Variants of a minibinder against a Jiangellaceae DUF4097 domain-containing protein

The target is a DUF4097 domain-containing protein from Jiangellaceae.

Target sequence: MANETMPAGSGPGVAGADVGGRGLGGPGVRRRPVRRGLSFAGFAAVAFAGLTAVSWITHSHDSVTVSERVDRVEIDVSSGRVEIVGSPSDETRLDFSVKSGWSRDGGIEHSVSGGVLRVTGGCDSGVFGIWCESDVTITVPASATVTADASAGTVVVSGLSGETSLESDAGSIEVSDQRGPLTAHSDAGSVRVTGLDADVAKVTSSAGDVEVEAVSPPRSLDAESSAGSVRVSLPGDVPYDVETDSAVGRELVTVDSVPGARHEIRAFSSAGSVEVVDAR

Starting binder sequence: PNFGERLAKVLQNPYYAKAYSGIVAKFGQKIEKEAPGGDLEHIERIMKEFEKTSEIFVDRMMAKMEKKANQ

Predicted complex (target, then binder):
């Protein structure tokens, strides 16, 4: 029986069951409740400060020049931003920055063998939040063949004249000044191509928008999305063999559409609008 | 295995789950645009395309998972 079966009308704030031999009798304030609260708050503050300090200290930035000639690049990264820049020279350089938290060791690894540059890494798939991001800029000869796959990362490409194949699962893809054959696909992200000067391009997304701006008439362009809108801008004064379809969206074609023309344009969406327009 | 079992396995990877949630959100937005008009034929076409897109996505992700397991 905790002692206070009877109403203790004169001591409501007292935890009256403390009948131990402890040297107290003070009714109002308990001996340690505030100190326990401060200890827990102090521990949490120290743990938080420690976590942020480790996260802050693990930023790194590096630059690597590859002396071996590279004619093929294979990139497989998990997250962050991958930028690939074509150079008119034979130079190959990697510039990368890695941000990693206390729970991550998110490095970018590279190797060169037989003229093939392989770049892999990024963060492991984490259980708690993303404390690790990797940004890599890869400068390669413009004529190199490039294959890039980014799980959640954004892919940015410019100035390539070799065969270029780009994929992302969740991230967006941006391509500029492409002269070589292009294949680009994202599952959830948008794909945007500007300055297209290639004969053959296939640009697709499942859920994102697809936008292609060509500066010269491609021989074959295929631009598709399932749920997103598709917009293709083409040079005027040239006839195109245009095929468009959209199950529920609008279709607009303002270029000179002539069946059998040598420049074939296909622009499809299931649930989005489709536009094939003059770039004026 | 059936579609549901394959999808459940794919969604254990947080990057693949993020990609699929983007696909779901986009198709949901398209259906919401068509719902006020009551155009059931358009909504049905969007749902059919969502099912097709989901199957293609799952097959792509299963292939990626198989490739990584063989490394």
């Amino acid at each position: 029986m905790a002692n206070e079966t009877m109403p203790a009308g004169s001591g409501p704030g007292v935890a009256g069951a403390d009948v131990g031999g402890r040297g107290l009798g003070g009714p109002g304030v308990r001996r340690r409740p505030v100190r326990r609260g401060l200890s827990f708050a102090g521990f949490a503050a120290v743990a938080f400060a420690g976590l942020t300090a480790v996260s802050w200290i693990t930023h790194s930035h590096d630059s690597v020049t590859v002396s071996e000639r590279v004619d093929r690049v294979e990139i497989d990264v998990s997250s962050g931003r991958v930028e690939i820049v074509g150079s008119p020279s034979d130079e190959t350089r990697l510039d990368f920055s890695v941000k990693s938290g206390w729970s991550r060791d998110g490095g970018i690894e590279h190797s060169v063998s037989g003229g093939v540059l392989r770049v892999t890494g990024g963060c492991d798939s984490g259980v708690f939040g993303i404390w690790c991001e990797s940004d890599v800029t890869i400068t390669v000869p413009a004529s190199a063949t490039v294959t890039a796959d980014a799980s959640a990362g954004t892919v940015v490409v410019s100035g390539l004249s070799g065969e270029t194949s780009l994929e992302s699962d969740a991230g967006s893809i941006e391509v500029s000044d492409q002269r070589g054959p292009l294949t680009a696909h994202s599952d959830a992200g948008s794909v945007r191509v500007t300055g297209l000067d290639a004969d053959v391009a296939k640009v697709t997304s499942s859920a994102g928008d697809v936008e292609v701006e060509a500066v010269s008439p491609p021989r074959s362009l295929d631009a598709e999305s399932s749920a997103g809108s598709v917009r293709v801008s083409l040079p005027g004064d040239v006839p195109y063999d245009v095929e468009t379809d959209s199950a529920v969206g609008r279709e607009l074609v303002t270029v000179d559409s002539v069946p059998g023309a040598r420049h074939e344009i296909r622009a499809f969406s299931s649930a989005g609008s489709v536009e094939v327009v003059d770039a004026r | 295995p059936n579609f549901g079992e394959r999808l459940a396995k794919v969604l254990q990877n947080p990057y693949y789950a993020k990609a699929y949630s983007g696909i779901v959100a986009k198709f949901g937005q398209k259906i919401e645009k068509e719902a006020p008009g009551g155009d059931l034929e358009h909504i049905e076409r969007i749902m059919k395309e969502f099912e097709k897109t989901s199957e293609i996505f799952v097959d792509r992700m299963m292939a990626k998972m198989e490739k990584k397991a063989n490394q």

All structures and binding outcomes here are predictions drawn from modelled interfaces, not measurements.

(1) F57W, in binder helix 3, lowers predicted affinity relative to the starting sequence, which remains the working design. F57 rests against target D187, and the larger indole may not fit the same space. The variant cannot be placed reliably on the target, so its own contacts are unknown.

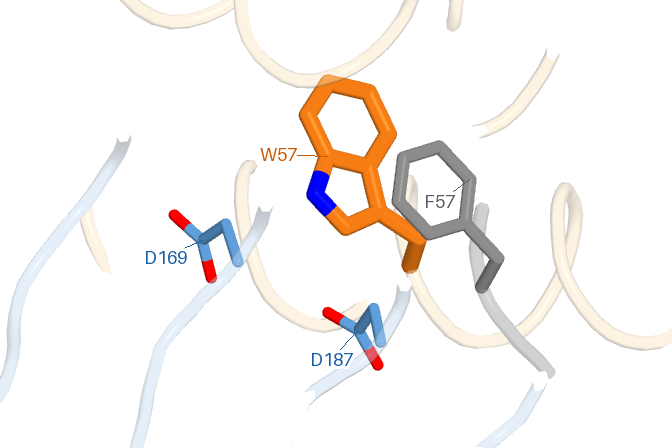
F57W beside target D169 and D187, with the old side chain in gray, the new one in orange and target residues in blue. Throughout, dashed lines are the polar contacts of just the one model drawn; the text follows the consensus of the predictions, so the two can differ.

(2) I23M+E49I comes out behind in the prediction. In the working design, I23 of helix 2 lies against target D187 and A207, while E49 of helix 3 hydrogen-bonds to target S270. Methionine is more flexible than isoleucine, and an isoleucine side chain cannot hydrogen-bond. The variant's placement is uncertain, and either mutation could be responsible.

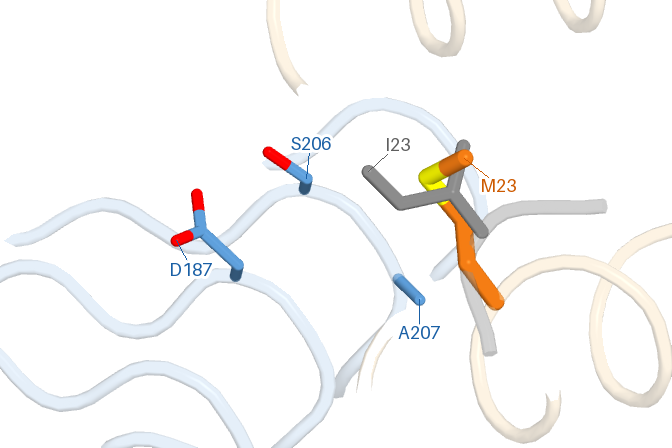
I23M with target D187, S206 and A207.

(3) R60H is predicted to destabilize the complex. R60, in helix 3, forms salt bridges with target E167 and D187. Histidine is shorter and mostly neutral, so it probably cannot span these two acids, although no dependable model shows where it sits.

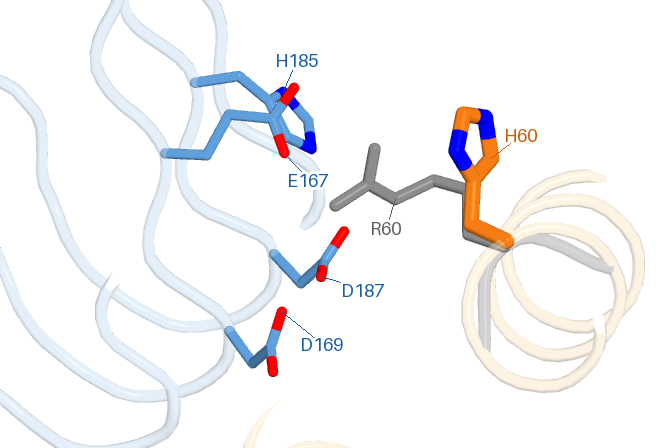
R60H near target E167 and D187, with the variant laid onto the working design's pose.

(4) With E49D+R60K, predicted affinity decreases and the binding mode is unresolved. Both mutations preserve charge but shorten the side chain. Reach and geometry may therefore matter in the hydrogen bond to target S270, the salt bridges to target E167 and D187, or both.

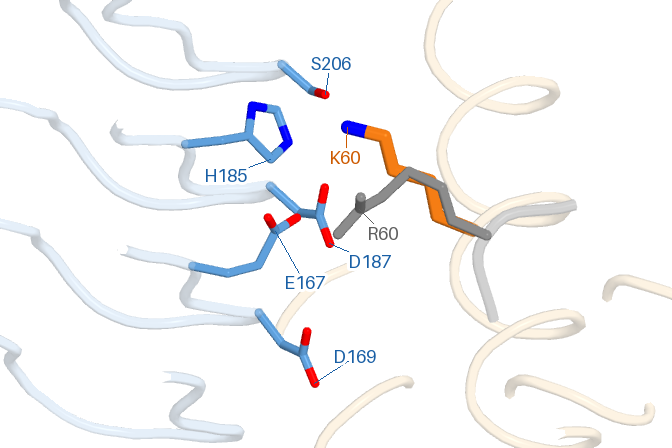
R60K with target E167, D169, H185 and D187.

(5) A19W comes out far behind in the prediction. The methyl group of A19, in helix 2, sits against the target loop at D169 and A170. No reliable complex emerges for the variant, plausibly because tryptophan is too bulky for so close an approach.

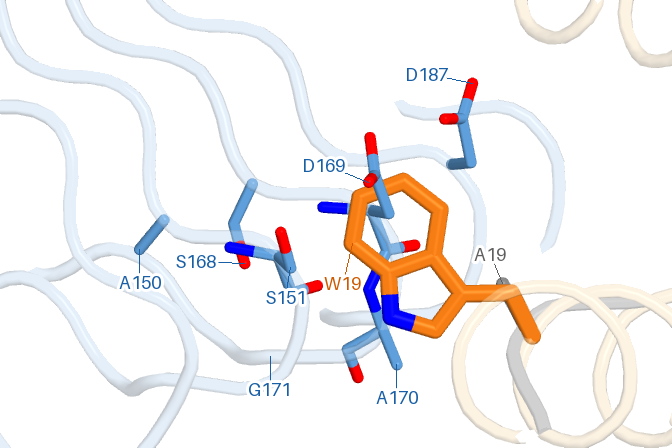
A19W superimposed on the working design's pose, near target S151, D169 and A170.

(6) Y15P decreases predicted affinity. Y15, in helix 2, covers a patch of small target residues: S78, S79, S125, S151 and A152. Proline offers much less surface and constrains the backbone. Either effect could contribute, but the new contacts cannot be assigned.

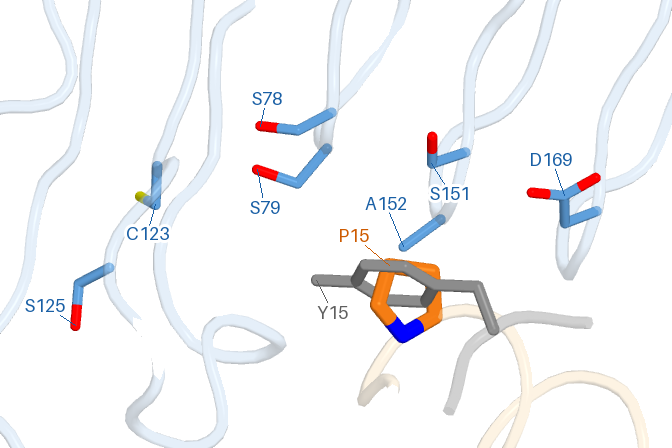
Y15P with target S78, S79, S125, S151 and A152.

(7) E49D+R60P is predicted to destabilize the complex severely, and it yields no trustworthy binding mode. It differs from variant 4 only in having proline instead of lysine at binder position 60. The larger loss probably reflects removal of the positive charge facing target E167 and D187, disruption of helix 3, or both.

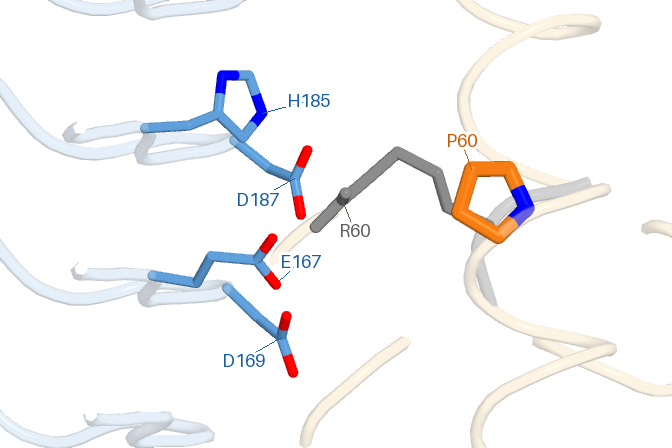
R60P near target E167 and D187, overlaid on the working design's pose.

(8) M61F falls behind in the prediction. M61, in helix 3, touches target D169. A rigid aromatic ring may fit beside this loop less easily than flexible methionine, though the variant's position is too uncertain to confirm this.

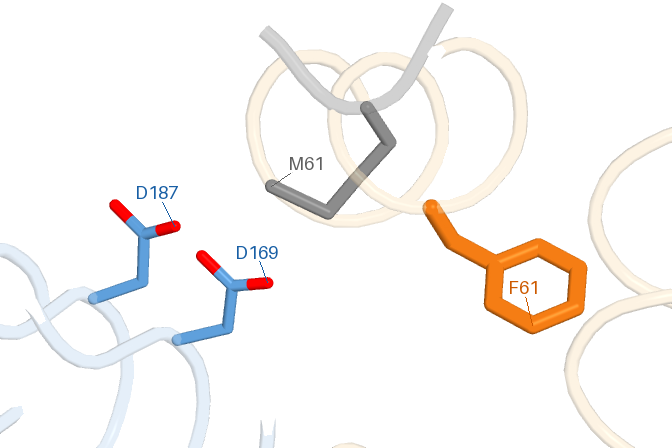
M61F beside target D169 and D187.

(9) For K26H, predicted affinity decreases. K26, in helix 2, runs along target A207 and A227 and ends in a salt bridge with target D209. Histidine has neither the long aliphatic stem nor a dependable positive charge, which likely explains the loss. Its own contacts are undetermined.

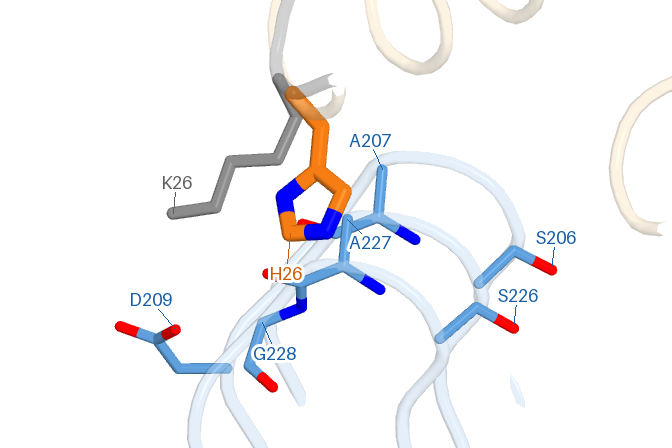
K26H placed on the working design's pose, with target A207, D209 and A227.

(10) K30Q increases predicted affinity greatly, and this variant becomes the working design. Like the lysine it replaces in helix 2, glutamine contacts target A271. The new contacts arise in helix 3, where I46 reaches target A271 and E49 touches and hydrogen-bonds to target S226. A shorter, neutral side chain may let the binder settle more closely against these loops.

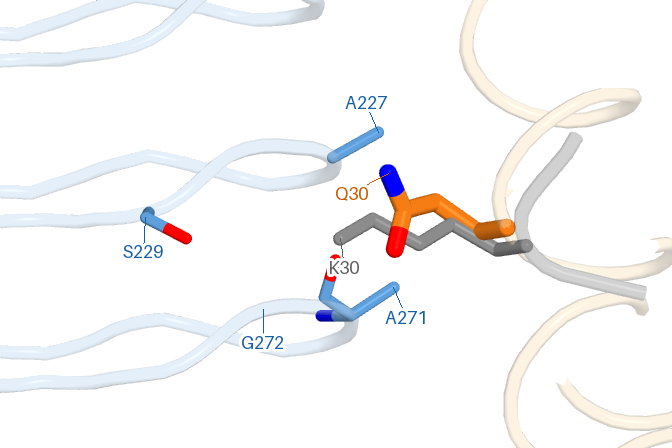
K30Q with target A227, S229, A271 and G272.

(11) E49I is predicted to stabilize the complex and is carried forward. Isoleucine gives up the hydrogen bonds to target S226 and S270 but still rests on S270. Binder Q30 trades its packing on target A271 for a hydrogen bond to that residue's backbone and a contact with target A227, while binder K26 gains target G208. The glutamate's bonds may not have repaid the cost of partly burying its charge. The result casts suspicion on I23M in variant 2, although that variant also lacked K30Q.

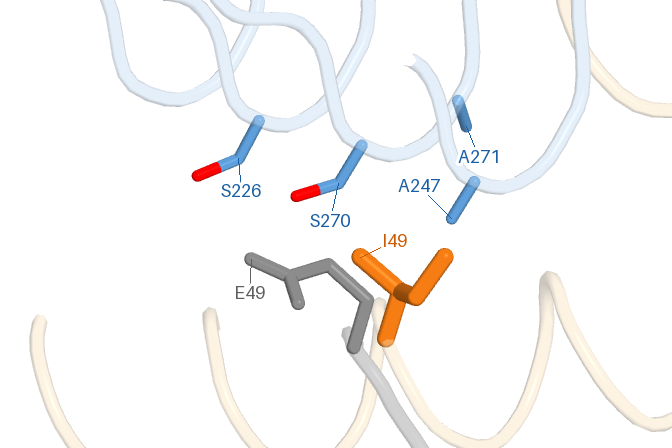
E49I with target S226, A247, S270 and A271.

(12) E34Y leaves predicted affinity about the same and is not kept. E34, in helix 2, touches target V248. Tyrosine retains that contact, extends to target G249 and G272, and hydrogen-bonds to the backbone and side chain of target S273. Binder Q30 and I49 also gain packing against target A271. The contacts do not explain why this larger interface brings no advantage.

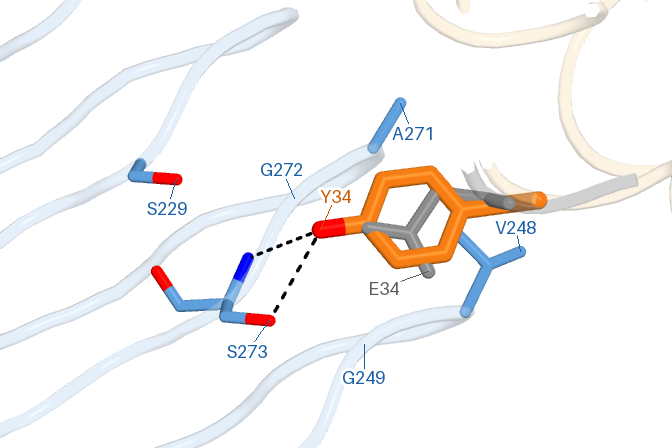
E34Y with target V248, G249, G272 and S273.

(13) With A19M, predicted affinity drops sharply and the binder has no well-defined placement. As with tryptophan, a larger side chain replaces the methyl group facing target D169 and A170. That even flexible methionine fares so poorly suggests there is very little room here.

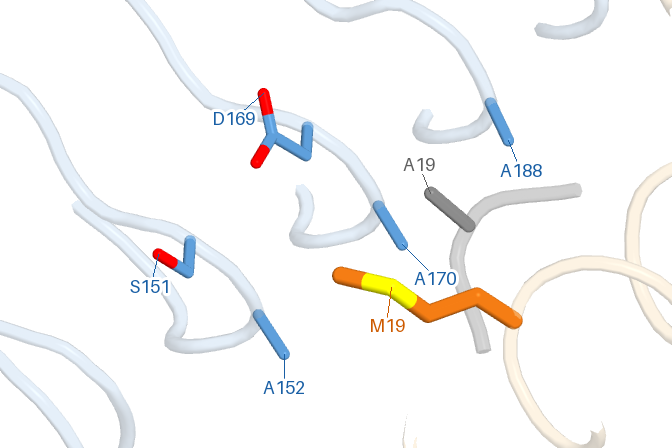
A19M near target D169, A170 and A188.

(14) K18L+H42I comes out ahead in the prediction, and both mutations enter the working design. L18, in helix 2, keeps the lysine's contact with target A170, whereas I42, in helix 3, only grazes target V248, against which histidine had rested. Binder Y16 gains target D169, and binder Q30 packs against target A271 again. Leucine may suit the alanine methyl better than a charged residue does, but neither mutation is tested alone.

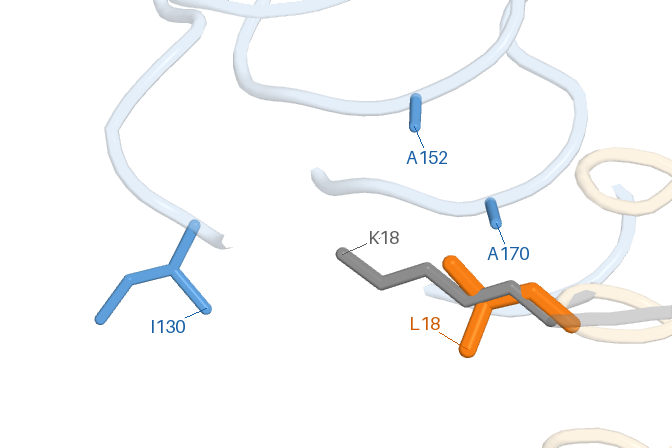
K18L with target I130, A152 and A170.

(15) A19P is predicted to destabilize the complex and is set aside. Proline still meets target D169 and A170, but binder Y15 loses target S151, and binder Y16 and M61 both lose target D169. Proline appears compact enough for the site, yet it may distort helix 2 and shift the surrounding contacts.

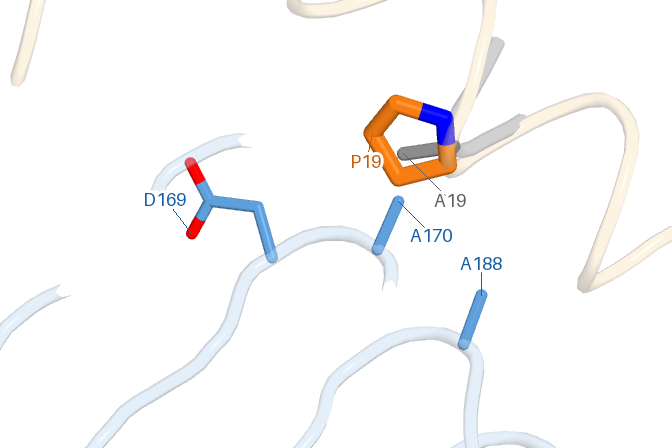
A19P with target D169, A170 and A188, the earlier binder laid onto the variant's pose.

(16) K33D comes out level in the prediction and is not adopted. Neither residue at this helix 2 position makes a persistent contact with the target, which probably explains why the charge reversal is tolerated. Binder Y16 loses its contact with target D169 at no evident cost.

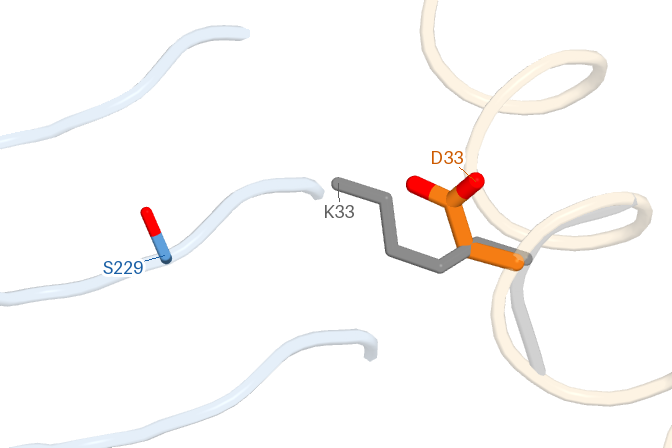
K33D with target S229.

(17) Q30H+R60Q produces a large decrease in predicted affinity. H30 retains the packing on target A227 and A271 and hydrogen-bonds to both backbones. Q60, however, loses the salt bridges and only brushes target H185 and D187. Binder K26, I46 and M61 also lose target G208, A271 and D169, respectively. The missing salt bridges are a likely cause, in line with the other R60 variants, but a contribution from Q30H cannot be excluded.

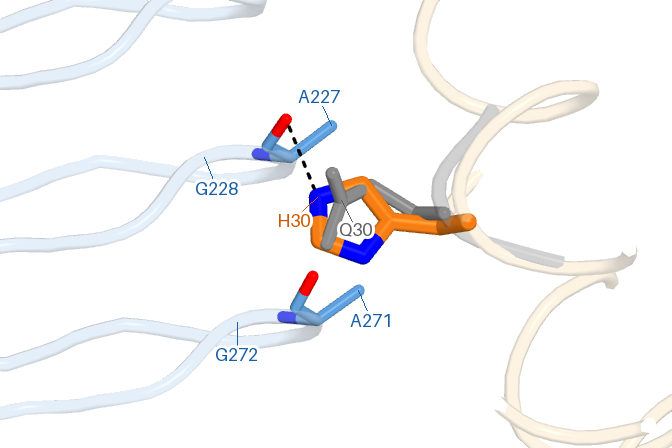
Q30H with target A227, G228, A271 and G272.

The best design in the series is variant 14, which carries K18L+K30Q+H42I+E49I. It comes out far ahead of the start in the prediction, and its interface is modelled with confidence.

Final sequence: PNFGERLAKVLQNPYYALAYSGIVAKFGQQIEKEAPGGDLEIIERIMKIFEKTSEIFVDRMMAKMEKKANQ

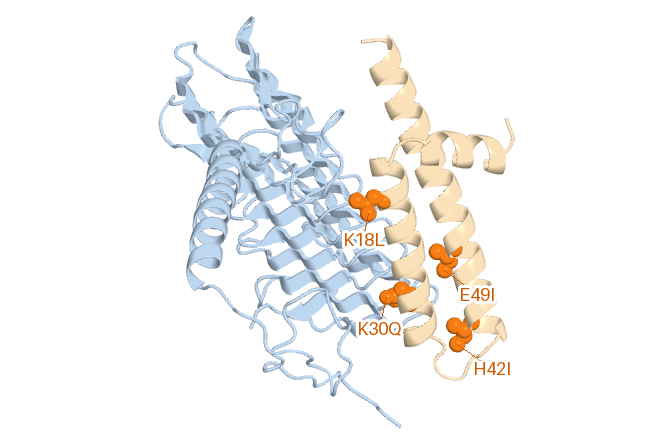
The final complex, with the target in pale blue, the binder in pale orange and the side chains that differ from the start as orange spheres.

The predictions favor a binder whose helices 2 and 3 lie close against the target's serine- and alanine-rich loops and offer long, positive side chains to its acids. Binder R60 pairs with target E167 and D187, and binder K26 with target D209. Every variant that replaces either one falls behind. Binder K64, which is not varied, bridges target D149, E167 and D169.

For packing, the predictions favor alanine at binder position 19, tyrosine at 15, phenylalanine at 57, methionine at 61 and, less certainly, isoleucine at 23. Near target A227, S270 and A271, they prefer neutral residues to the original charged ones: glutamine at binder position 30 and isoleucine at 49. Leucine at 18 and isoleucine at 42 are supported only as a pair.

The predictions disfavor bulk at binder position 19, larger aromatic groups at 57 and 61, shorter or neutral replacements for R60 and K26, and proline at the helical contact positions tested. Added contacts alone, as with E34Y, do not ensure higher predicted affinity.